The target is a Bc2l-C N-terminal domain-containing protein from Pseudomonadota.

Target sequence: MATVFASIDPHALPLQTSSQNYVDIPGLALNISEFSNSPGLTALITLNVPAPYASGNNFPGGNFIITTNLGEQLAFGVFTYSNKSPEAYGRMPLTLIAGYSLASNVSIIKAQWSNIRGSTVHIDSYAAISAVIQNGNLV

Starting nanobody, numbered sequentially along the chain: QVQLQESGGGLVQPGGSLRLSCAASGSISSINYGGWYRQAPGKQREPVAISLGGGDTNYAEPVKGRFTISRDNAQNKVYLQMNSLKPEDTAVYYCWLYDSDTAEKSWGQGTQVTVSS

Co-folded model of the target and the binder:
């Protein structure tokens, strides 16, 4: 059993995106190249973003995915506010979990994000991605 | 392996301007993220500016409105335009780049900026 882990430094500059296309969340990537082409291994992946928010004036929100360097989307989550133009932005915790068979030539597992309806999505606090690499097949 | 070289530092009077450049070389697949930190004598290294995917940027509060980060992806360069410089901006400025294909962050060796009369 092995563990790979990456996190955002909460004391670094806040991250944000106004992109409607998925872009990487800097620092939320795992190099798993040493486990590539390992058909007996499975990754249990967790993305935790405990305090994201979105700003905007058209029901702001954000999309989050776990993906691979091969373009495989493994998990998806989303939040949006029910108020068109919120005066205060509540924090919208999210956790994504995925299982992935390491039989492929994958080398990177990473988090990406995008906006909803022209909003800006923010991470100004803790966030992390991890994988537990273990023997077994996906159920 | 990515190698970073800063340039453009020097001595400048208060109110002056400098443009820092960070050139990346070596085994580079793509550069989607980059930024600048600075370290003043006797202080801890602090973030200054970040360039994010999709053209988004962010700045530390003391430099907002005076500093501008930009990126030339065709030449693998990141820039920091520093205007209205103050003595408090005196520091060694370090660039960094994040390689999304390796999940690794690379640092430059730093360039000295001195703001003094």

All structures and outcomes here are computed by a structural model, so the effects are plausible but have not been measured.

The first candidate carries G54H, D56R and T57V, all in CDR2, and the modelled interface deteriorates sharply. No reliable binding pose emerges. In the starting design, D56 lies against the target's Q16 and T17 and hydrogen-bonds to S18, including its backbone, while G54 and T57 contribute little. Arginine cannot accept hydrogen bonds as aspartate does, a plausible cause, though the other mutations may share the blame. The starting design remains the incumbent.

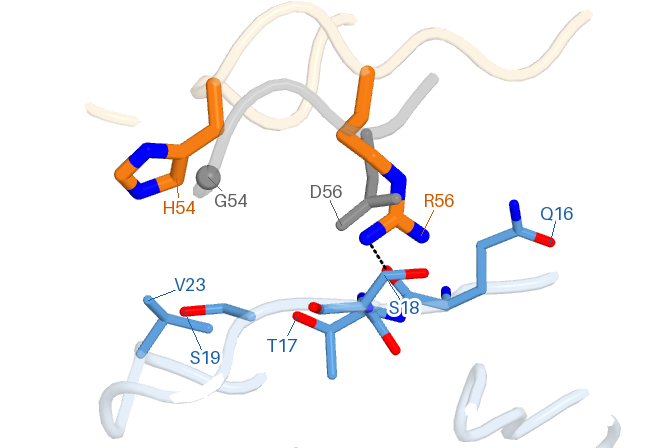
D56R and G54H near the target's Q16, T17 and S18, with old side chains in gray, new ones in orange and target residues in blue. Here and below, any dashes link polar atoms that lie close in one sampled model; some don't hold up in repeat predictions, and the text doesn't count them.

Combining D56L with S100D and A103Y in CDR3 is predicted to weaken binding. Leucine still covers the target's Q16 to S18 but cannot hydrogen-bond there. The binder's Y103 reaches target D24, I108 and K110, and its N58 and Y98 gain hydrogen bonds, while T102 loses its backbone bond to target N31. The gains apparently fail to offset the lost bonds, or the cost of placing D100 near the target's like-charged D24.

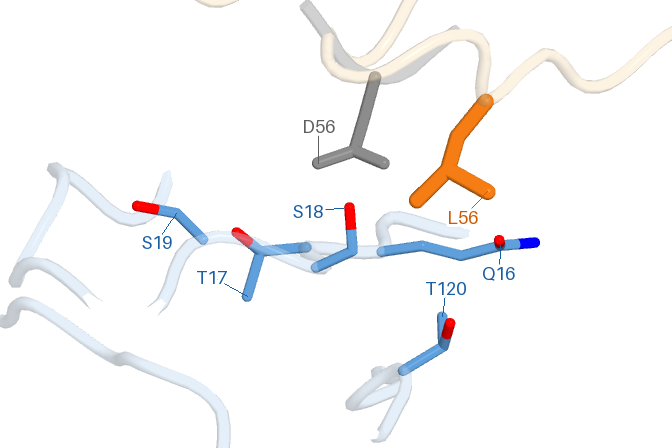
D56L beside the target's Q16, T17 and S18.

With Y33F in CDR1 and A103S, the next candidate underperforms badly in silico. Phenylalanine keeps the tyrosine's contacts with the target's D24 and P26 but lacks the hydroxyl that bonded to the D24 backbone. S103 rests on target A29 just as alanine did. The missing bond is the visible difference, suggesting that a ring here needs its polar tip, although the serine's effect is not isolated.

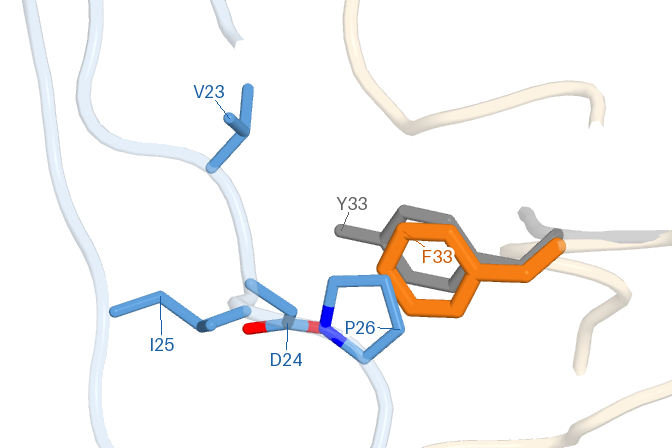
Y33F against the target's D24, I25 and P26.

G34V together with D101S is predicted to be strongly deleterious. The model cannot place this binder with any certainty. G34 had no consistent target contact and D101 only grazed the target's I108, so lost contacts explain little. A branched side chain in place of glycine could disturb the nanobody's own structure at the base of CDR1.

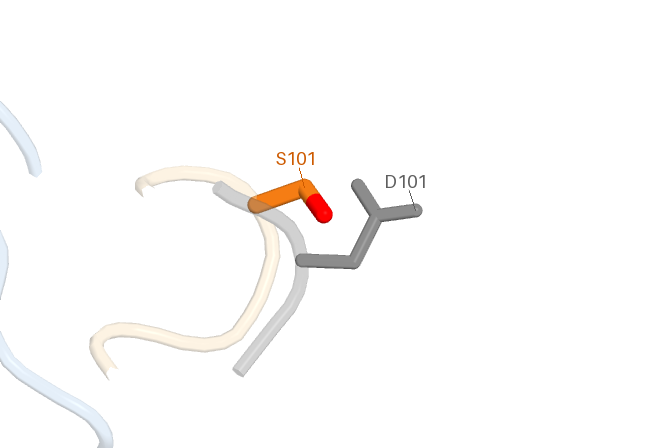
D101S, with no target residue close enough to be drawn.

Another candidate joins G34V to G54E and D101T, and is expected to be a much weaker binder. Again there is no dependable pose, although none of the replaced residues made a substantial contact. Both G34V candidates also remove D101, so either position could be responsible, and this one additionally gives up a flexible glycine in CDR2.

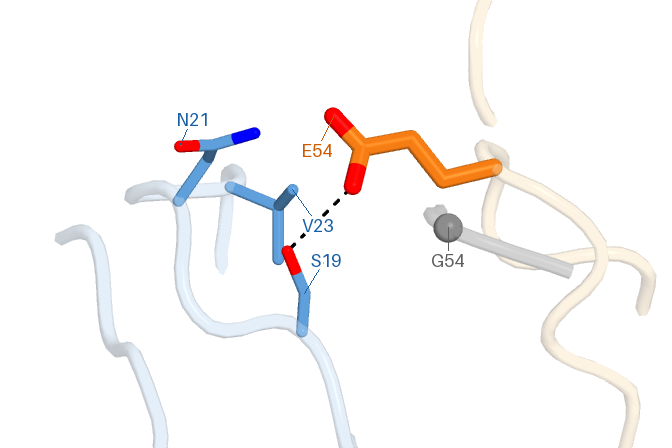
G54E near the target's S19, N21 and V23.

The modelled interface deteriorates severely with N32G and Y33L. The binder no longer settles in a defined position. N32 only brushed the target's D24, whereas Y33 both packed and hydrogen-bonded there. Leucine offers neither the flat ring nor the hydroxyl, and a neighbouring glycine may loosen CDR1.

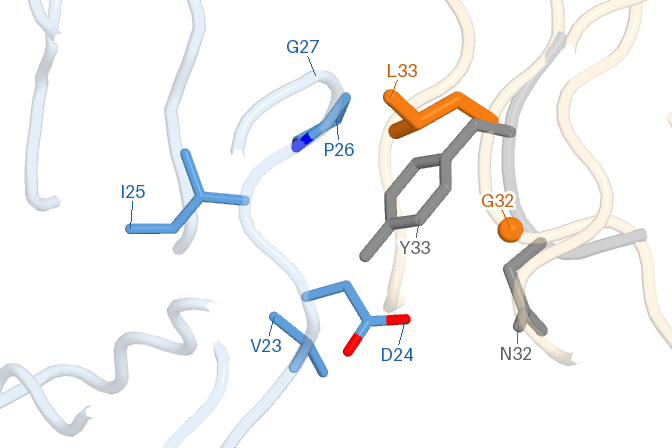
Y33L and N32G, with the variant laid onto the earlier design's pose, near the target's D24 and P26.

Pairing Y33A with L52V in CDR2 is predicted to strengthen binding. Both side chains shrink and now touch only the target's P26: position 33 gives up D24, and position 52 gives up L15 and Q16. However, the binder's N32 now hydrogen-bonds to the D24 backbone. The smaller residues may let CDR1 settle so that asparagine takes over the tyrosine's polar role, which suggests that the bond matters more than which residue supplies it. This candidate becomes the incumbent.

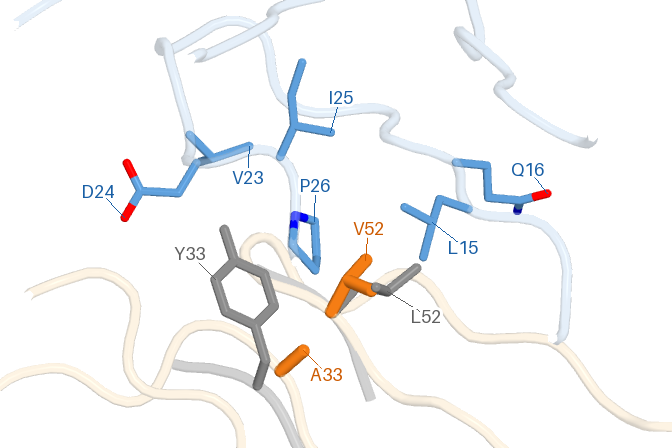
L52V and Y33A beside the target's L15, Q16, D24 and P26.

On this background, A33N, Y59N and S100P give a candidate that falls far behind in silico. Its pose is uncertain. In the incumbent, A33 touches the target's P26, S100 packs and hydrogen-bonds with target D24, and Y59 is peripheral. Proline removes the serine hydroxyl and constrains CDR3, while asparagine brings a polar group to a nonpolar contact. Either could hurt.

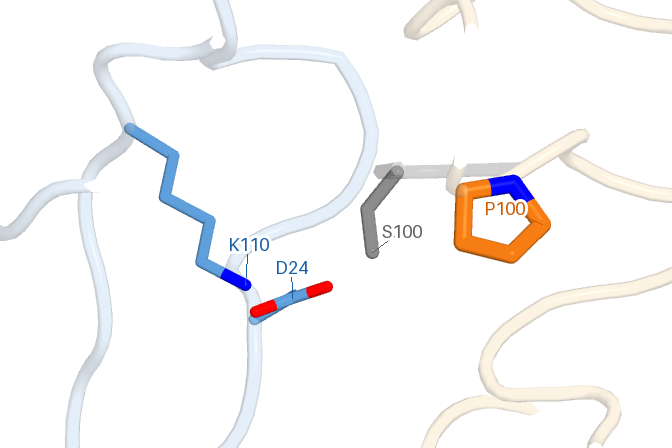
S100P near the target's D24 and K110.

V52L with T102V is predicted to be beneficial. The restored leucine trades valine's contact with the target's P26 for L15 and Q16, where its longer hydrophobic side chain plausibly fits better. V102 lacks the backbone hydrogen bond that threonine made to target N31 and only skims N31 and I108, so that bond appears dispensable. Both mutations are carried forward, giving an incumbent with A33, L52 and V102.

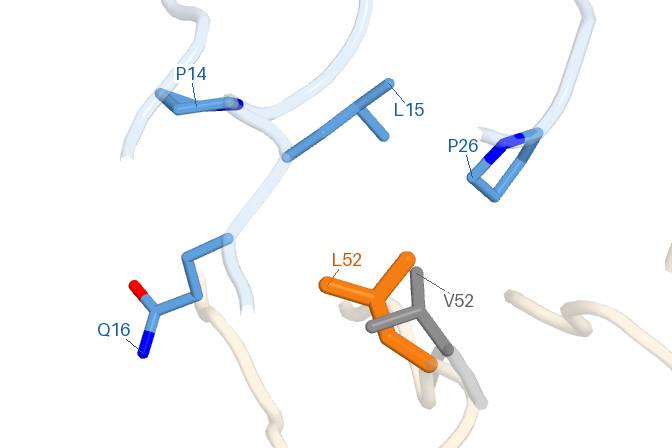
V52L among the target's P14, L15, Q16 and P26.

Introducing L52F and D56E yields what is expected to be a weaker binder. Phenylalanine keeps the target's L15 and Q16 and adds P26. Glutamate retains Q16 and the bond to the S18 backbone, but loses the other S18 bond and the packing on T17 and S18. The losses fall at position 56, hinting that the longer acid fits poorly, though the two effects cannot be separated.

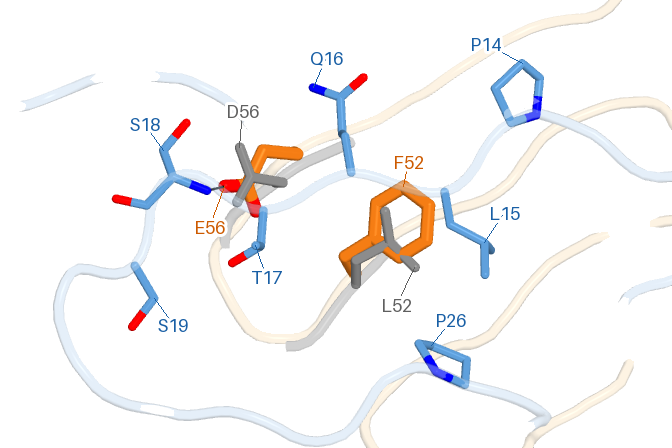
D56E and L52F along the target's L15 to S18 and near P26.

S100Y and A103W are predicted to weaken binding greatly. The nanobody adopts a different pose. Y100 has no lasting contact in place of serine's hydrogen bond to the target's D24, and position 103 moves from target A29 to T3 and F5. Two bulky aromatics in CDR3 may be more than the original arrangement can hold.

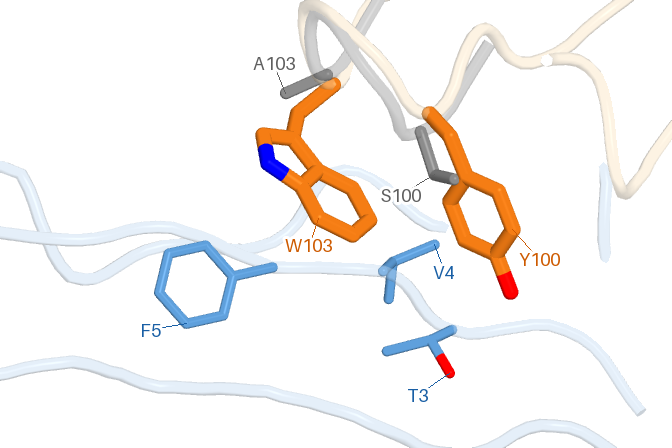
A103W and S100Y, with the old binder laid onto the new pose, near the target's T3, V4 and F5.

A candidate bearing S30D, A33Y and L52F outperforms the incumbent in silico. The pose shifts. The returning Y33 packs on the target's D24 and P26 and hydrogen-bonds to both the D24 backbone and W113, while F52 lies on L15 and Q16. The binder's N32 gains contact with target V23, and its Y98 packs and hydrogen-bonds with D24. In exchange, the binder's D56 loses its packing on Q16 and T17 and its bond to the S18 backbone.

D30, like the serine before it, makes no steady contact, so any contribution from it is unexplained. The shift seems to trade some CDR2 contacts for a better grip around the target's D24. All three mutations are kept in the new incumbent.

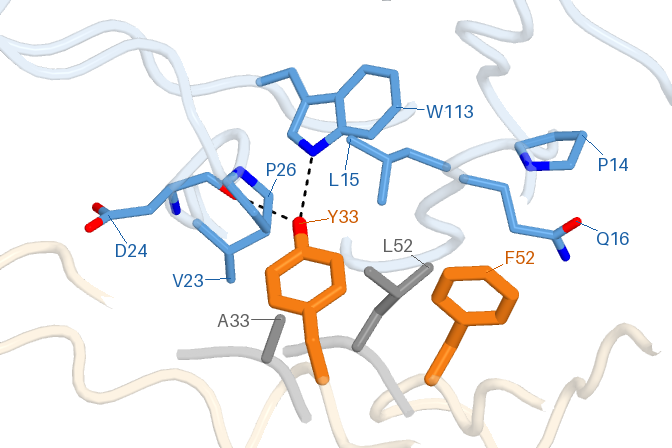
A33Y and L52F with the target's L15, Q16, D24, P26 and W113.

With S100V and A103G, the modelled interface deteriorates. Position 100 stays marginal, near the target's D24 and K110. A103 had packed against target I108, which glycine scarcely reaches. Losing that methyl group and making CDR3 more flexible may outweigh a hydrogen bond gained between the binder's D56 and target S18.

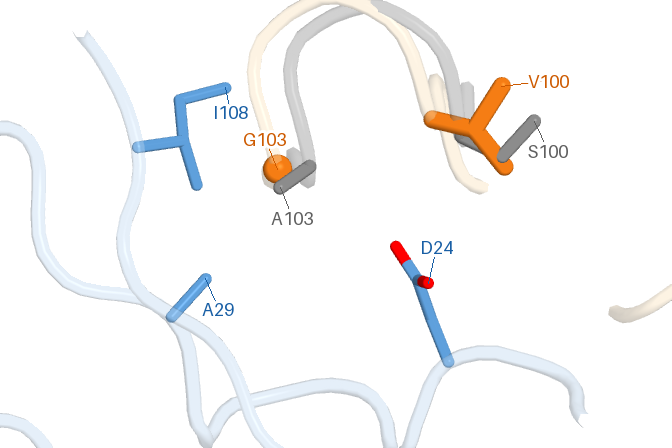
A103G and S100V near the target's D24, A29 and I108.

The combination of N32G and Y98K is predicted to be highly deleterious. No credible pose is found. The incumbent's N32 rests on the target's V23, and its Y98 packs on D24 and P26 while hydrogen-bonding to D24. Lysine might seem a natural partner for that aspartate, but a flexible chain is probably a poor substitute for a ring. Glycine at 32 also featured in an earlier candidate that lost its pose, so it too is suspect.

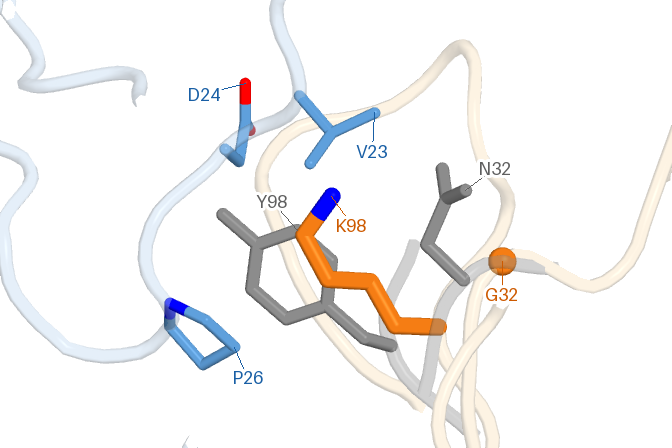
Y98K and N32G, with the variant laid onto the earlier design's pose, near the target's V23, D24 and P26.

F52L plus T57I is expected to bind far more weakly. Leucine still contacts the target's L15 and Q16, and I57 only grazes Q16. The larger changes lie elsewhere: the binder's D56 returns to its earlier contacts along Q16 to S18 and drops a hydrogen bond to Q16, N32 leaves target V23, and Y33 loses its bond to target W113. This resembles a reversal of the earlier shift in pose.

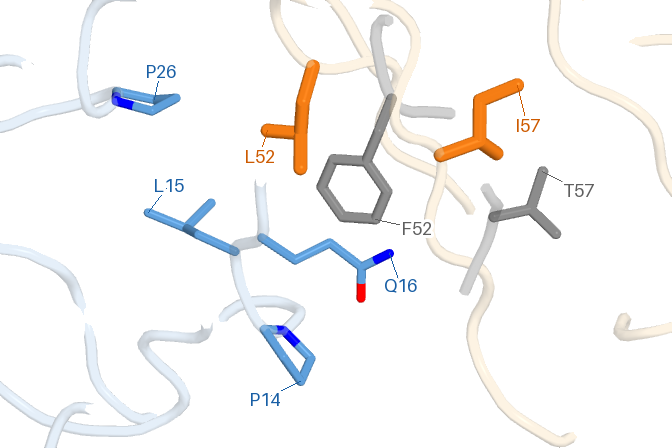
F52L and T57I beside the target's P14, L15, Q16 and P26.

When F52L is accompanied by Y59F, the candidate underperforms by a wide margin in silico. Position 59 is barely in contact with the target's L13 either way, and leucine touches L15, Q16 and P26. Once more the binder's D56 regains its old contacts while N32 and Y33 lose target V23 and W113, and here Y98 also loses its bond to target D24. The repeated pattern points to F52L. Leucine served well alongside A33, but with Y33 the larger ring may be what holds the shifted pose.

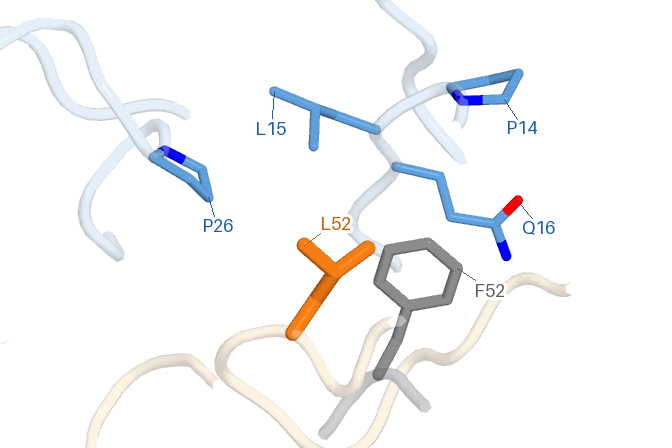
F52L against the target's L15, Q16 and P26.

Mutations F52T and Y98L are predicted to weaken binding drastically. The model finds no convincing placement. Threonine is small and polar for the patch that F52 covered on the target's L15 and Q16, and leucine cannot reproduce the hydrogen bond from Y98 to target D24. Both aromatic contacts change at once, so their shares are unknown.

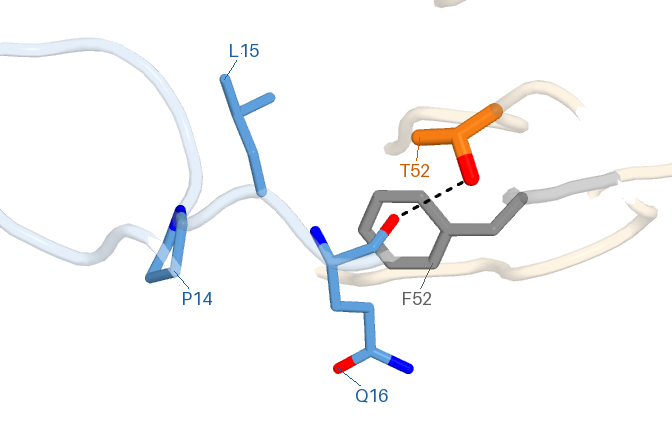
F52T near the target's P14, L15 and Q16.

The best design overall is the incumbent that differs from the start by S30D, L52F and T102V. It is modelled with a confident interface and is predicted to be a much stronger binder than the starting nanobody.

Final sequence: QVQLQESGGGLVQPGGSLRLSCAASGSISDINYGGWYRQAPGKQREPVAISFGGGDTNYAEPVKGRFTISRDNAQNKVYLQMNSLKPEDTAVYYCWLYDSDVAEKSWGQGTQVTVSS

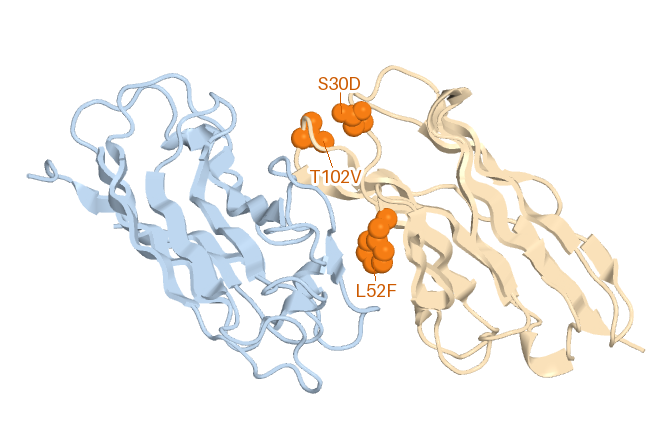
The whole final complex, with the target in pale blue, the binder in pale orange and the side chains that differ from the start as orange spheres.

The predictions favor a binder that combines packing with hydrogen bonding around the target's D24 and P26. Tyrosines at binder positions 33 and 98 do both, with Y33 also bonding to target W113 and N32 resting on target V23. Alanine at 33 is a workable alternative when N32 supplies the bond to the D24 backbone, whereas candidates with phenylalanine, leucine or asparagine there fare poorly.

Along the target's A12 to Q16, the predictions favor mostly hydrophobic side chains: the binder's P47 and I50 against L13, and phenylalanine at 52 against L15 and Q16, at least when Y33 is present. Beside them, position 56 does best as a short hydrogen-bonding aspartate, which in the final design bonds to target Q16. In CDR3, a small alanine at 103 suits the target's I108.

The changes to avoid are less certain, because every mutation was tested in combination. The predictions disfavor candidates that replace Y98 or D56, shrink F52 alongside Y33, put glycine at 32 or 103, place bulky aromatics at 100 and 103, or alter G34 and D101 together. They also show that a position should be judged by its effect on the whole pose, since a mutation can keep its own contacts while others are lost across the interface.